Target, a DUF2007 domain-containing protein from a candidate division WOR-3 bacterium: MALKVLYKPKSEIEAITIQSFLESIGIKAFIRSYDLPYFDGIAKMMKAHWGEILVAEEDFEKANEFLKEFLSEKND

Starting binder, a nanobody numbered sequentially along its chain: QVQLQESGGGLVQPGGSLRLSCAASGLTSSTVTVGWFRQAPGKEREFVAMILRRSGGTDYADSVKGRFTISRDNGKNTVYLQMDSLKPEDTAVYYCAAIRLLRDPYGNLLFKISWGQGTQVTVSS

This is the structural model for those sequences.
Amino acid sequence: MALKVLYKPKSEIEAITIQSFLESIGIKAFIRSYDLPYFDGIAKMMKAHWGEILVAEEDFEKANEFLKEFLSEKND
Amino acid sequence: QVQLQESGGGLVQPGGSLRLSCAASGLTSSTVTVGWFRQAPGKEREFVAMILRRSGGTDYADSVKGRFTISRDNGKNTVYLQMDSLKPEDTAVYYCAAIRLLRDPYGNLLFKISWGQGTQVTVSS
């Protein structure tokens, strides 16, 4: 199964939230953190994102379309 | 705050049809992304179909694709699930849900699902 990076969350909470959303609609999502145990705090501060959310290549277009629409919505 | 009311469930013979309705209230906007889920006895709740708030794009579980159709009533926040060619394995309690990704005042992303009470669908001869 080939995985593609769908989204780069800014926090662990954002990563888990998006993963939960995708899985609720039948899309398996995987989380990969940039937080490596041997990197110092300065290296972590220079990163723009916390990590990556990945989906299978066959799910990418659908997942990307749905996530993009949900993240662009300004609702309650 | 979002409240959902399902209707249209019942008993039907194999090969028959039913139309479920989901009426949403308590929204700050006139529409919301709605999903249909179902739970058969002894099984976990599973995704059935979804219709997106803005684009109206739809998605279906493989087990129902080609047999079920989700649609939305323009001008009302009511979503329908047309179920055709029903099979005994479609027997379940069907729930509609309002599905939202929101940001709190601190910019944190929140995933929220608001569930309806469910409506029973039974497919039996």

All structures and binding effects here are computed predictions, not measurements.

## Variant 1

Suppose Arg103 to Lys and Leu109 to Phe enter the binder's CDR3. What happens to predicted binding?

Result: Probably little change, so the starting design remains the reference.

Lys103 loses arginine's salt bridge to target Glu14. Phe109 gives up target Ile18 but forms a backbone hydrogen bond to Glu14. Gains and losses may cancel.

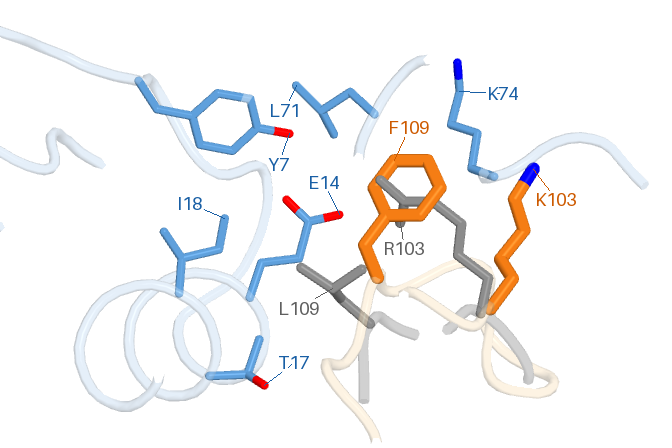
Arg103 to Lys and Leu109 to Phe near target Glu14 and Ile18, with old side chains gray, new ones orange and target residues blue. Throughout, dashed lines are the polar contacts of just the one model drawn; the discussion ignores those that don't recur across predictions.

## Variant 2

Is Thr33 to Val, in CDR1, better, worse or the same as the reference?

Result: Worse in predicted binding, and it is dropped.

Thr33 rests against target Phe70. Valine is similar in size but lacks the hydroxyl, which may matter, though the variant's placement is too uncertain to tell.

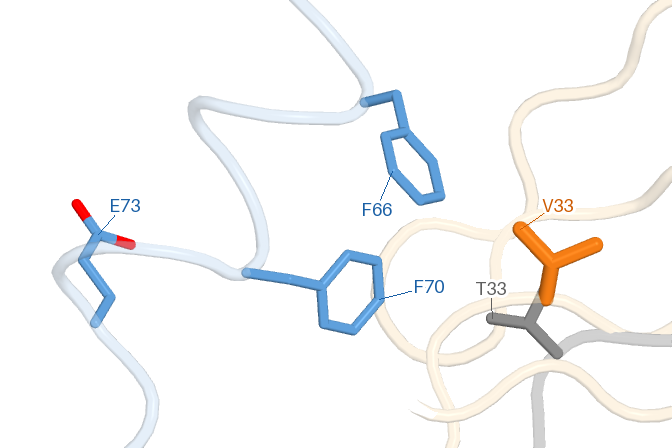
Thr33 to Val beside target Phe66 and Phe70.

## Variant 3

Is binding lost with Leu101 to Pro and Pro105 to Ser, both in CDR3?

Result: No, a gain is predicted, and this becomes the reference.

Leu101 touches target Phe21 and Phe70, whereas proline touches Phe70 and Glu73. Position 105 makes no lasting contact either way. Binder Asn108 and Phe111 newly reach target Glu14 and Thr17, respectively. Moving the proline may reshape the loop, but neither edit earns the credit alone.

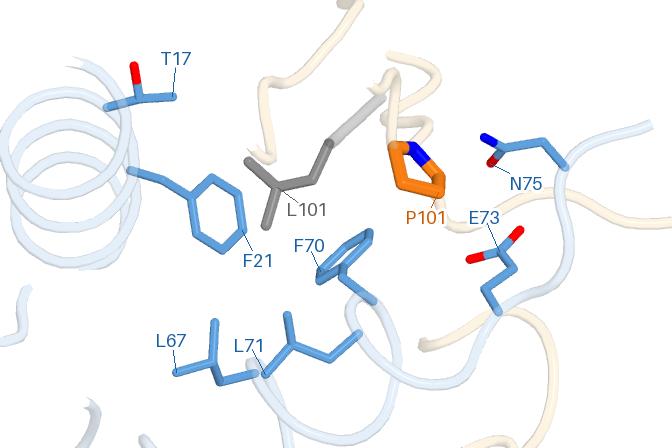
Leu101 to Pro near target Phe21, Phe70 and Glu73.

## Variant 4

What does Asp59 to Arg, in CDR2, do to predicted affinity?

Result: It lowers it sharply, and the reference stands.

Binder Asp59 lies against target Lys62 and Phe66. Arginine is longer and shares the lysine's charge, so it may fit poorly in this arrangement. No reliable complex emerges to confirm that.

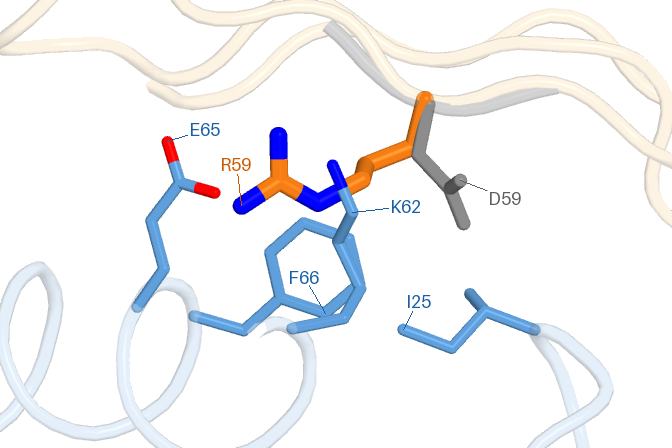
Asp59 to Arg, laid onto the earlier design's pose, near target Lys62 and Phe66.

## Variant 5

How does Phe111 to Leu, in CDR3, fare against the reference?

Result: About equally in predicted binding, so phenylalanine stays.

Both side chains touch target Thr17, Phe21 and Phe70. In this pose, a smaller hydrophobic group seems to cover the patch adequately.

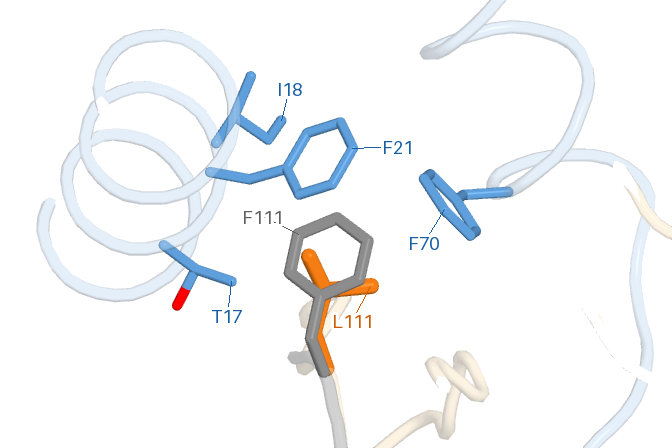
Phe111 to Leu among target Thr17, Phe21 and Phe70.

## Variant 6

Suppose CDR3 receives Ile99 to Thr and Ile113 to Arg. What happens to binding?

Result: It is predicted to improve greatly, and both edits are kept.

The smaller Thr99 retains target Phe21 but releases Phe70. Arg113 hydrogen-bonds to target Ser24, where isoleucine had no stable partner. The binder also shifts: its Val32 meets target Glu69 and Phe70, and its Thr33 moves from Phe70 to Phe66. The new bond and seating may both help, but the edits' shares are unknown.

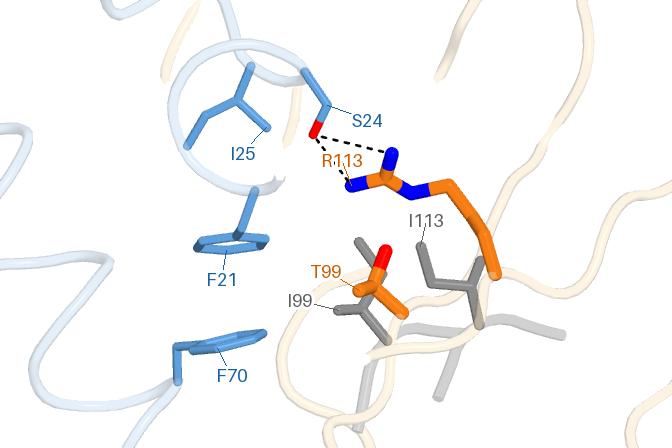
Ile99 to Thr and Ile113 to Arg near target Phe21, Ser24 and Phe70.

## Variant 7

Is Ser55 to Asp, in CDR2, better, worse or the same?

Result: About the same in predicted binding, and serine stays.

Ser55 hydrogen-bonds to target Glu69 through backbone and side chain. Aspartate loses those bonds and puts negative charge near target Glu65 and Glu69. The contacts do not explain why this is tolerated.

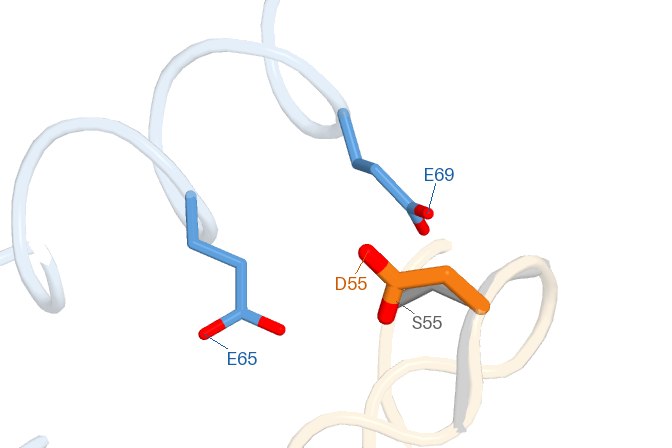
Ser55 to Asp beside target Glu65 and Glu69.

## Variant 8

Is binding lost with Thr99 to Leu and Pro101 to Ile, in CDR3?

Result: Yes, predicted binding declines steeply, and both are discarded.

Thr99 touches target Phe21, and Pro101 touches target Phe70. Larger replacements might crowd these rings or alter the loop, but the variant cannot be placed reliably, and either edit could be responsible.

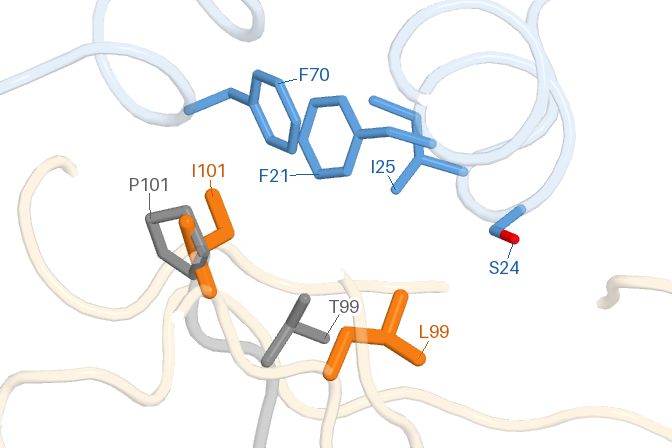
Thr99 to Leu and Pro101 to Ile near target Phe21 and Phe70.

## Variant 9

What does Thr33 to Phe, in CDR1, do to predicted affinity?

Result: It lowers it greatly, so threonine stays.

Thr33 sits against target Phe66, while phenylalanine reaches target Phe21 and Ile25 instead. Binder Leu109 also loses touch with target Thr17. Bulk may disturb the fit, though valine's earlier result suggests size is not everything here.

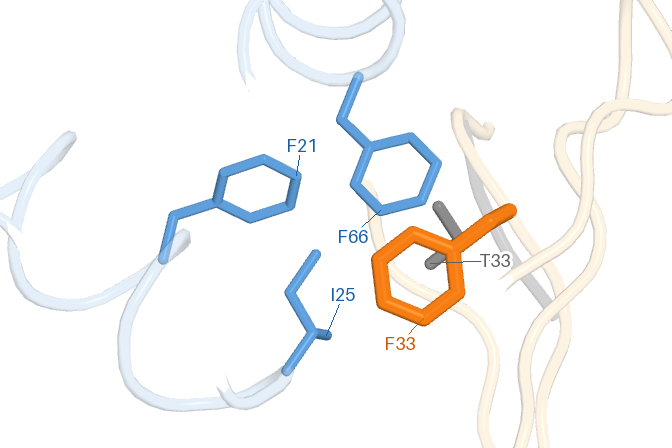
Thr33 to Phe among target Phe21, Ile25 and Phe66.

## Variant 10

How does Thr33 to Asp in CDR1, with Phe111 to Ile in CDR3, fare?

Result: Far worse in predicted binding, and neither is kept.

In the reference, Thr33 meets target Phe66, and Phe111 spans target Thr17, Ser20, Phe21 and Phe70. Charge beside an aromatic ring could be costly, as could losing Phe111's breadth. The variant's pose is uncertain, and the effects cannot be separated.

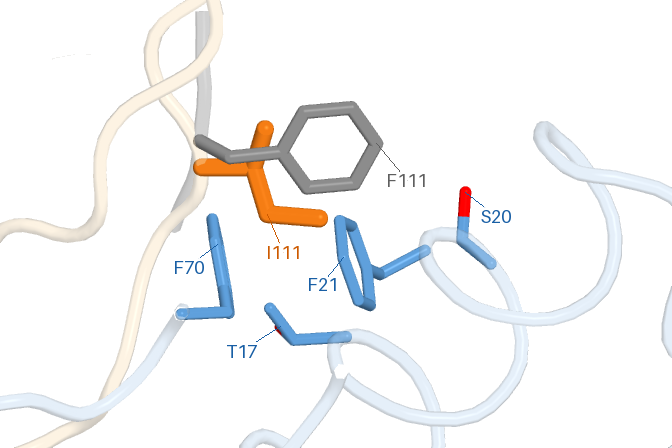
Phe111 to Ile near target Thr17, Ser20, Phe21 and Phe70.

## Variant 11

Suppose Phe111 to Leu enters the present reference. What happens to binding?

Result: It would probably weaken greatly, so phenylalanine stays.

Leucine holds target Ser20, Phe21 and Phe70 but loses Thr17, while binder Thr33 slips from target Phe66 to Phe21. This edit was neutral before the binder shifted, so the newer pose may depend more on the full ring.

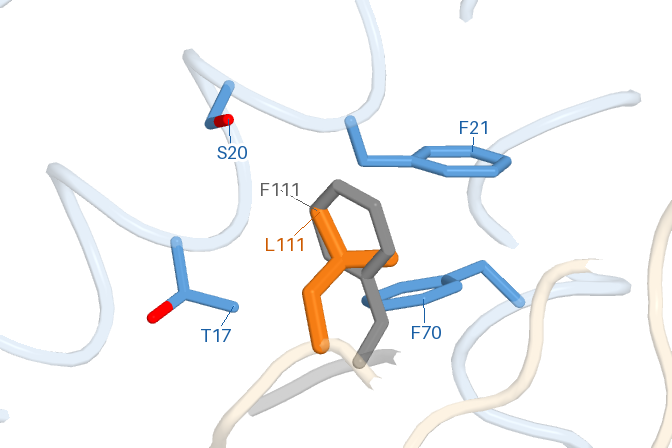
Phe111 to Leu among target Thr17, Ser20, Phe21 and Phe70.

## Variant 12

Is Val32 to Lys, in CDR1, better, worse or the same?

Result: Better in predicted binding, and it becomes the reference.

Valine touches target Glu69 and Phe70. Lysine gives up Glu69, keeps Phe70 and hydrogen-bonds to the backbone of target Ser72. It plausibly suits this spot by offering a hydrocarbon stem to the ring and a polar tip to the loop beyond.

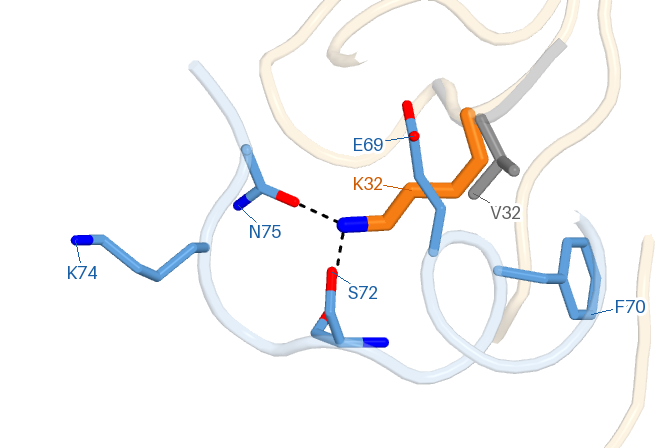
Val32 to Lys near target Glu69, Phe70 and Ser72.

## Variant 13

Is binding lost with Arg103 to Val and Phe111 to Val, in CDR3?

Result: Yes, a large decline is predicted, and the reference stands.

Arg103 only grazes target Glu14, and Val103 has no lasting partner. Val111 touches target Thr17 and Phe70 but abandons Ser20 and Phe21. Given leucine's result, shrinking position 111 is the likelier cause, though it is not isolated here.

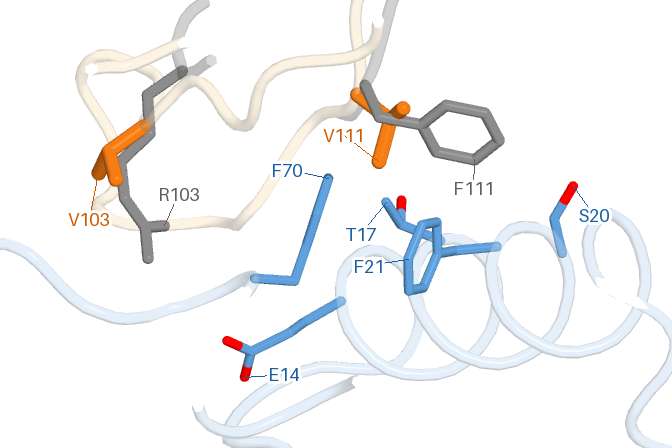
Arg103 to Val and Phe111 to Val near target Glu14, Ser20 and Phe21.

## Variant 14

What does Asp59 to Arg, in CDR2, do to the present reference's predicted affinity?

Result: It raises it, and the edit is carried forward.

Aspartate touches target Lys62 and Phe66. Arginine leaves Lys62, lies along target Ile25, Ile27 and Phe66, and hydrogen-bonds to the backbone of target Ile25 and Gly26. The same edit was very damaging earlier, so the intervening shift may have brought this site within reach.

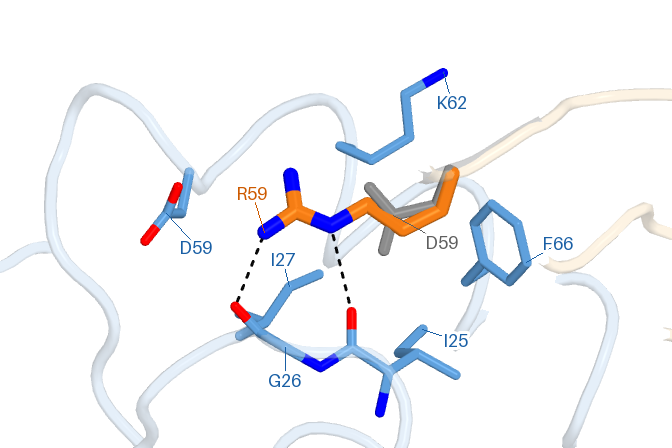
Asp59 to Arg near target Ile25, Gly26, Ile27 and Phe66.

## Variant 15

How does Phe111 to Pro, in CDR3, fare against the reference?

Result: Far worse in predicted binding, and it is dropped.

Proline retains target Thr17, Phe21 and Phe70 but loses Ser20. Binder Leu109's backbone hydrogen bond moves from target Thr17 to Glu14. Proline probably covers the patch less fully and may bend the loop.

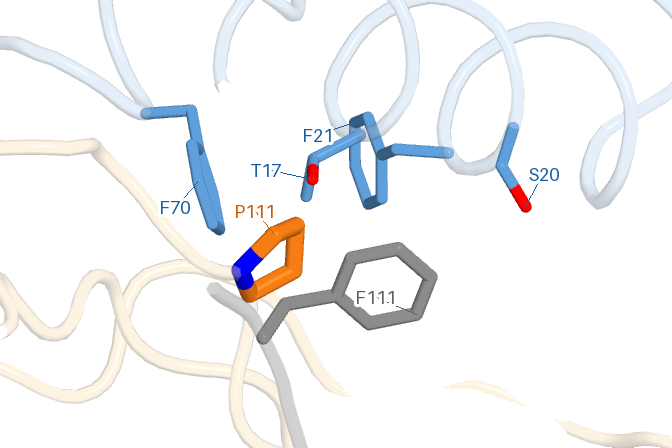
Phe111 to Pro among target Thr17, Ser20, Phe21 and Phe70.

## Variant 16

Suppose CDR3 receives Pro101 to Trp and Arg103 to Tyr. What happens to binding?

Result: It would probably weaken greatly, and neither edit is kept.

Trp101 adds target Ile18 and Phe21 to proline's Phe70 contact, while Tyr103 trades a faint touch on target Glu14 for Lys74. However, binder Phe111 loses target Phe70, and binder Lys32 loses its bond to target Ser72. The added bulk may displace more useful contacts.

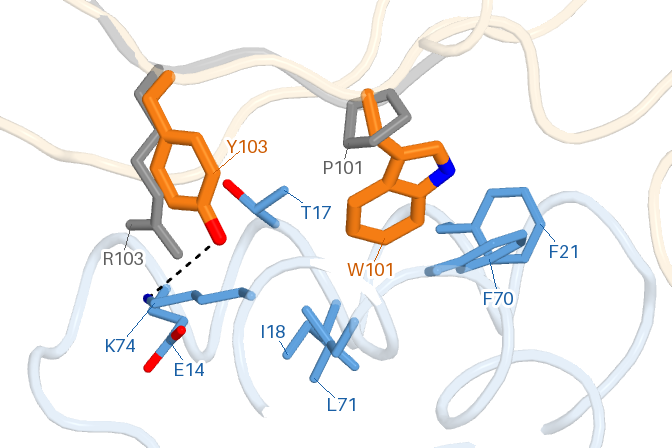
Pro101 to Trp and Arg103 to Tyr near target Phe21, Phe70 and Lys74.

## Variant 17

Is Pro101 to Tyr alone better, worse or the same?

Result: Much worse in predicted binding, so proline stays.

Tyrosine keeps target Phe70 and hydrogen-bonds to target Glu73 and the Ser72 backbone, while binder Phe47 loses target Ser24. These contacts do not explain so large a drop. Proline's compactness or hold on the loop may matter more.

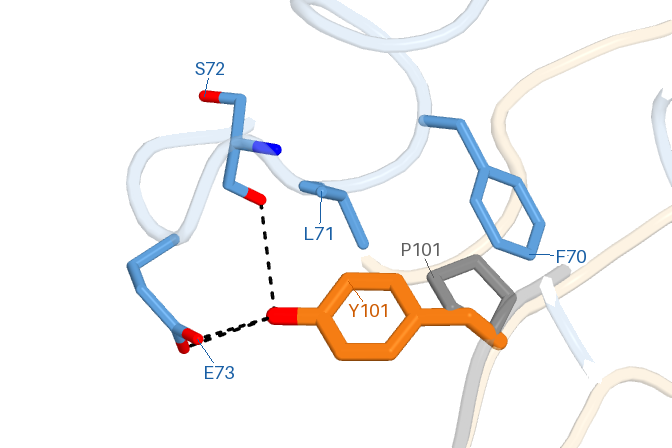
Pro101 to Tyr near target Phe70, Ser72 and Glu73.

## Variant 18

Is binding lost with Arg54 to Glu, in CDR2?

Result: No, it is predicted to be preserved, and the reference stands.

Both residues touch target Glu69 and hydrogen-bond to it through their own backbone, which probably explains why reversing the charge matters little.

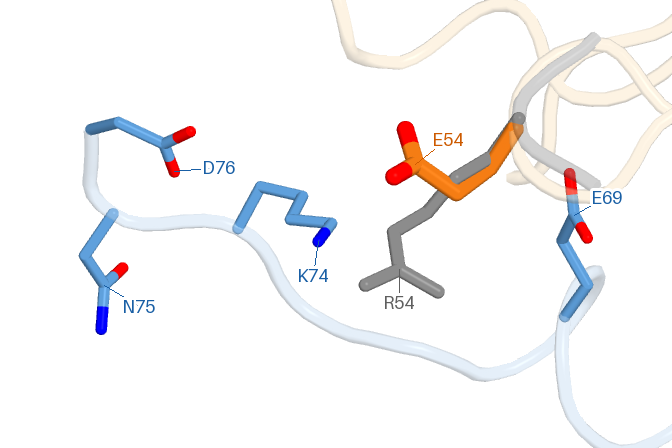
Arg54 to Glu beside target Glu69.

## What the predictions favor

Variant 14 is the best overall, with far stronger predicted binding than the start. It carries Val32 to Lys, Asp59 to Arg, Ile99 to Thr, Leu101 to Pro, Pro105 to Ser and Ile113 to Arg.

Final sequence: QVQLQESGGGLVQPGGSLRLSCAASGLTSSTKTVGWFRQAPGKEREFVAMILRRSGGTRYADSVKGRFTISRDNGKNTVYLQMDSLKPEDTAVYYCAATRPLRDSYGNLLFKRSWGQGTQVTVSS

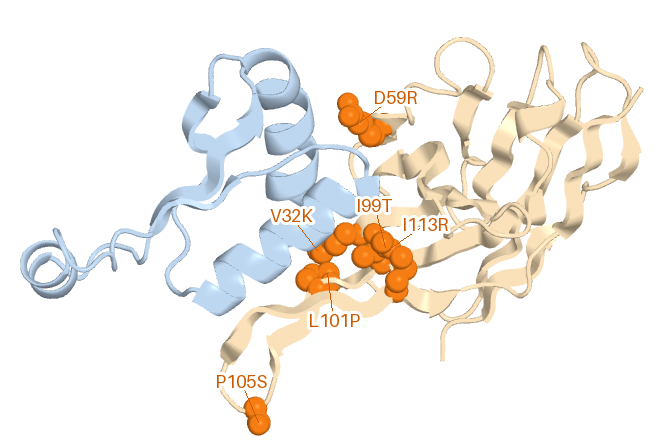
The final complex, with the target pale blue, the binder pale orange and side chains that differ from the start as orange spheres.

The predictions favor a close fit over the target's hydrophobic helical face, around Phe21, Ile25, Phe66 and Phe70. On the binder, that means a broad aromatic ring at 111, threonine at 33, and compact Thr99 and Pro101, although each of the last two arrived with another edit. Binder Phe47, Met50, Leu52 and Leu109 supply further hydrophobic contact.

Around this core, they favor long side chains that donate hydrogen bonds: binder Lys32 to the target's Ser72 backbone, Arg59 to its Ile25 and Gly26 backbone and, less certainly, Arg113 to its Ser24. Binder positions 54 and 55 tolerate negative charge.

They disfavor replacing the binder's Thr33, putting a large aromatic at 101 or shrinking 111 in the final pose. Extra contacts alone do not ensure a predicted gain, and an edit's value can change once the binder sits differently.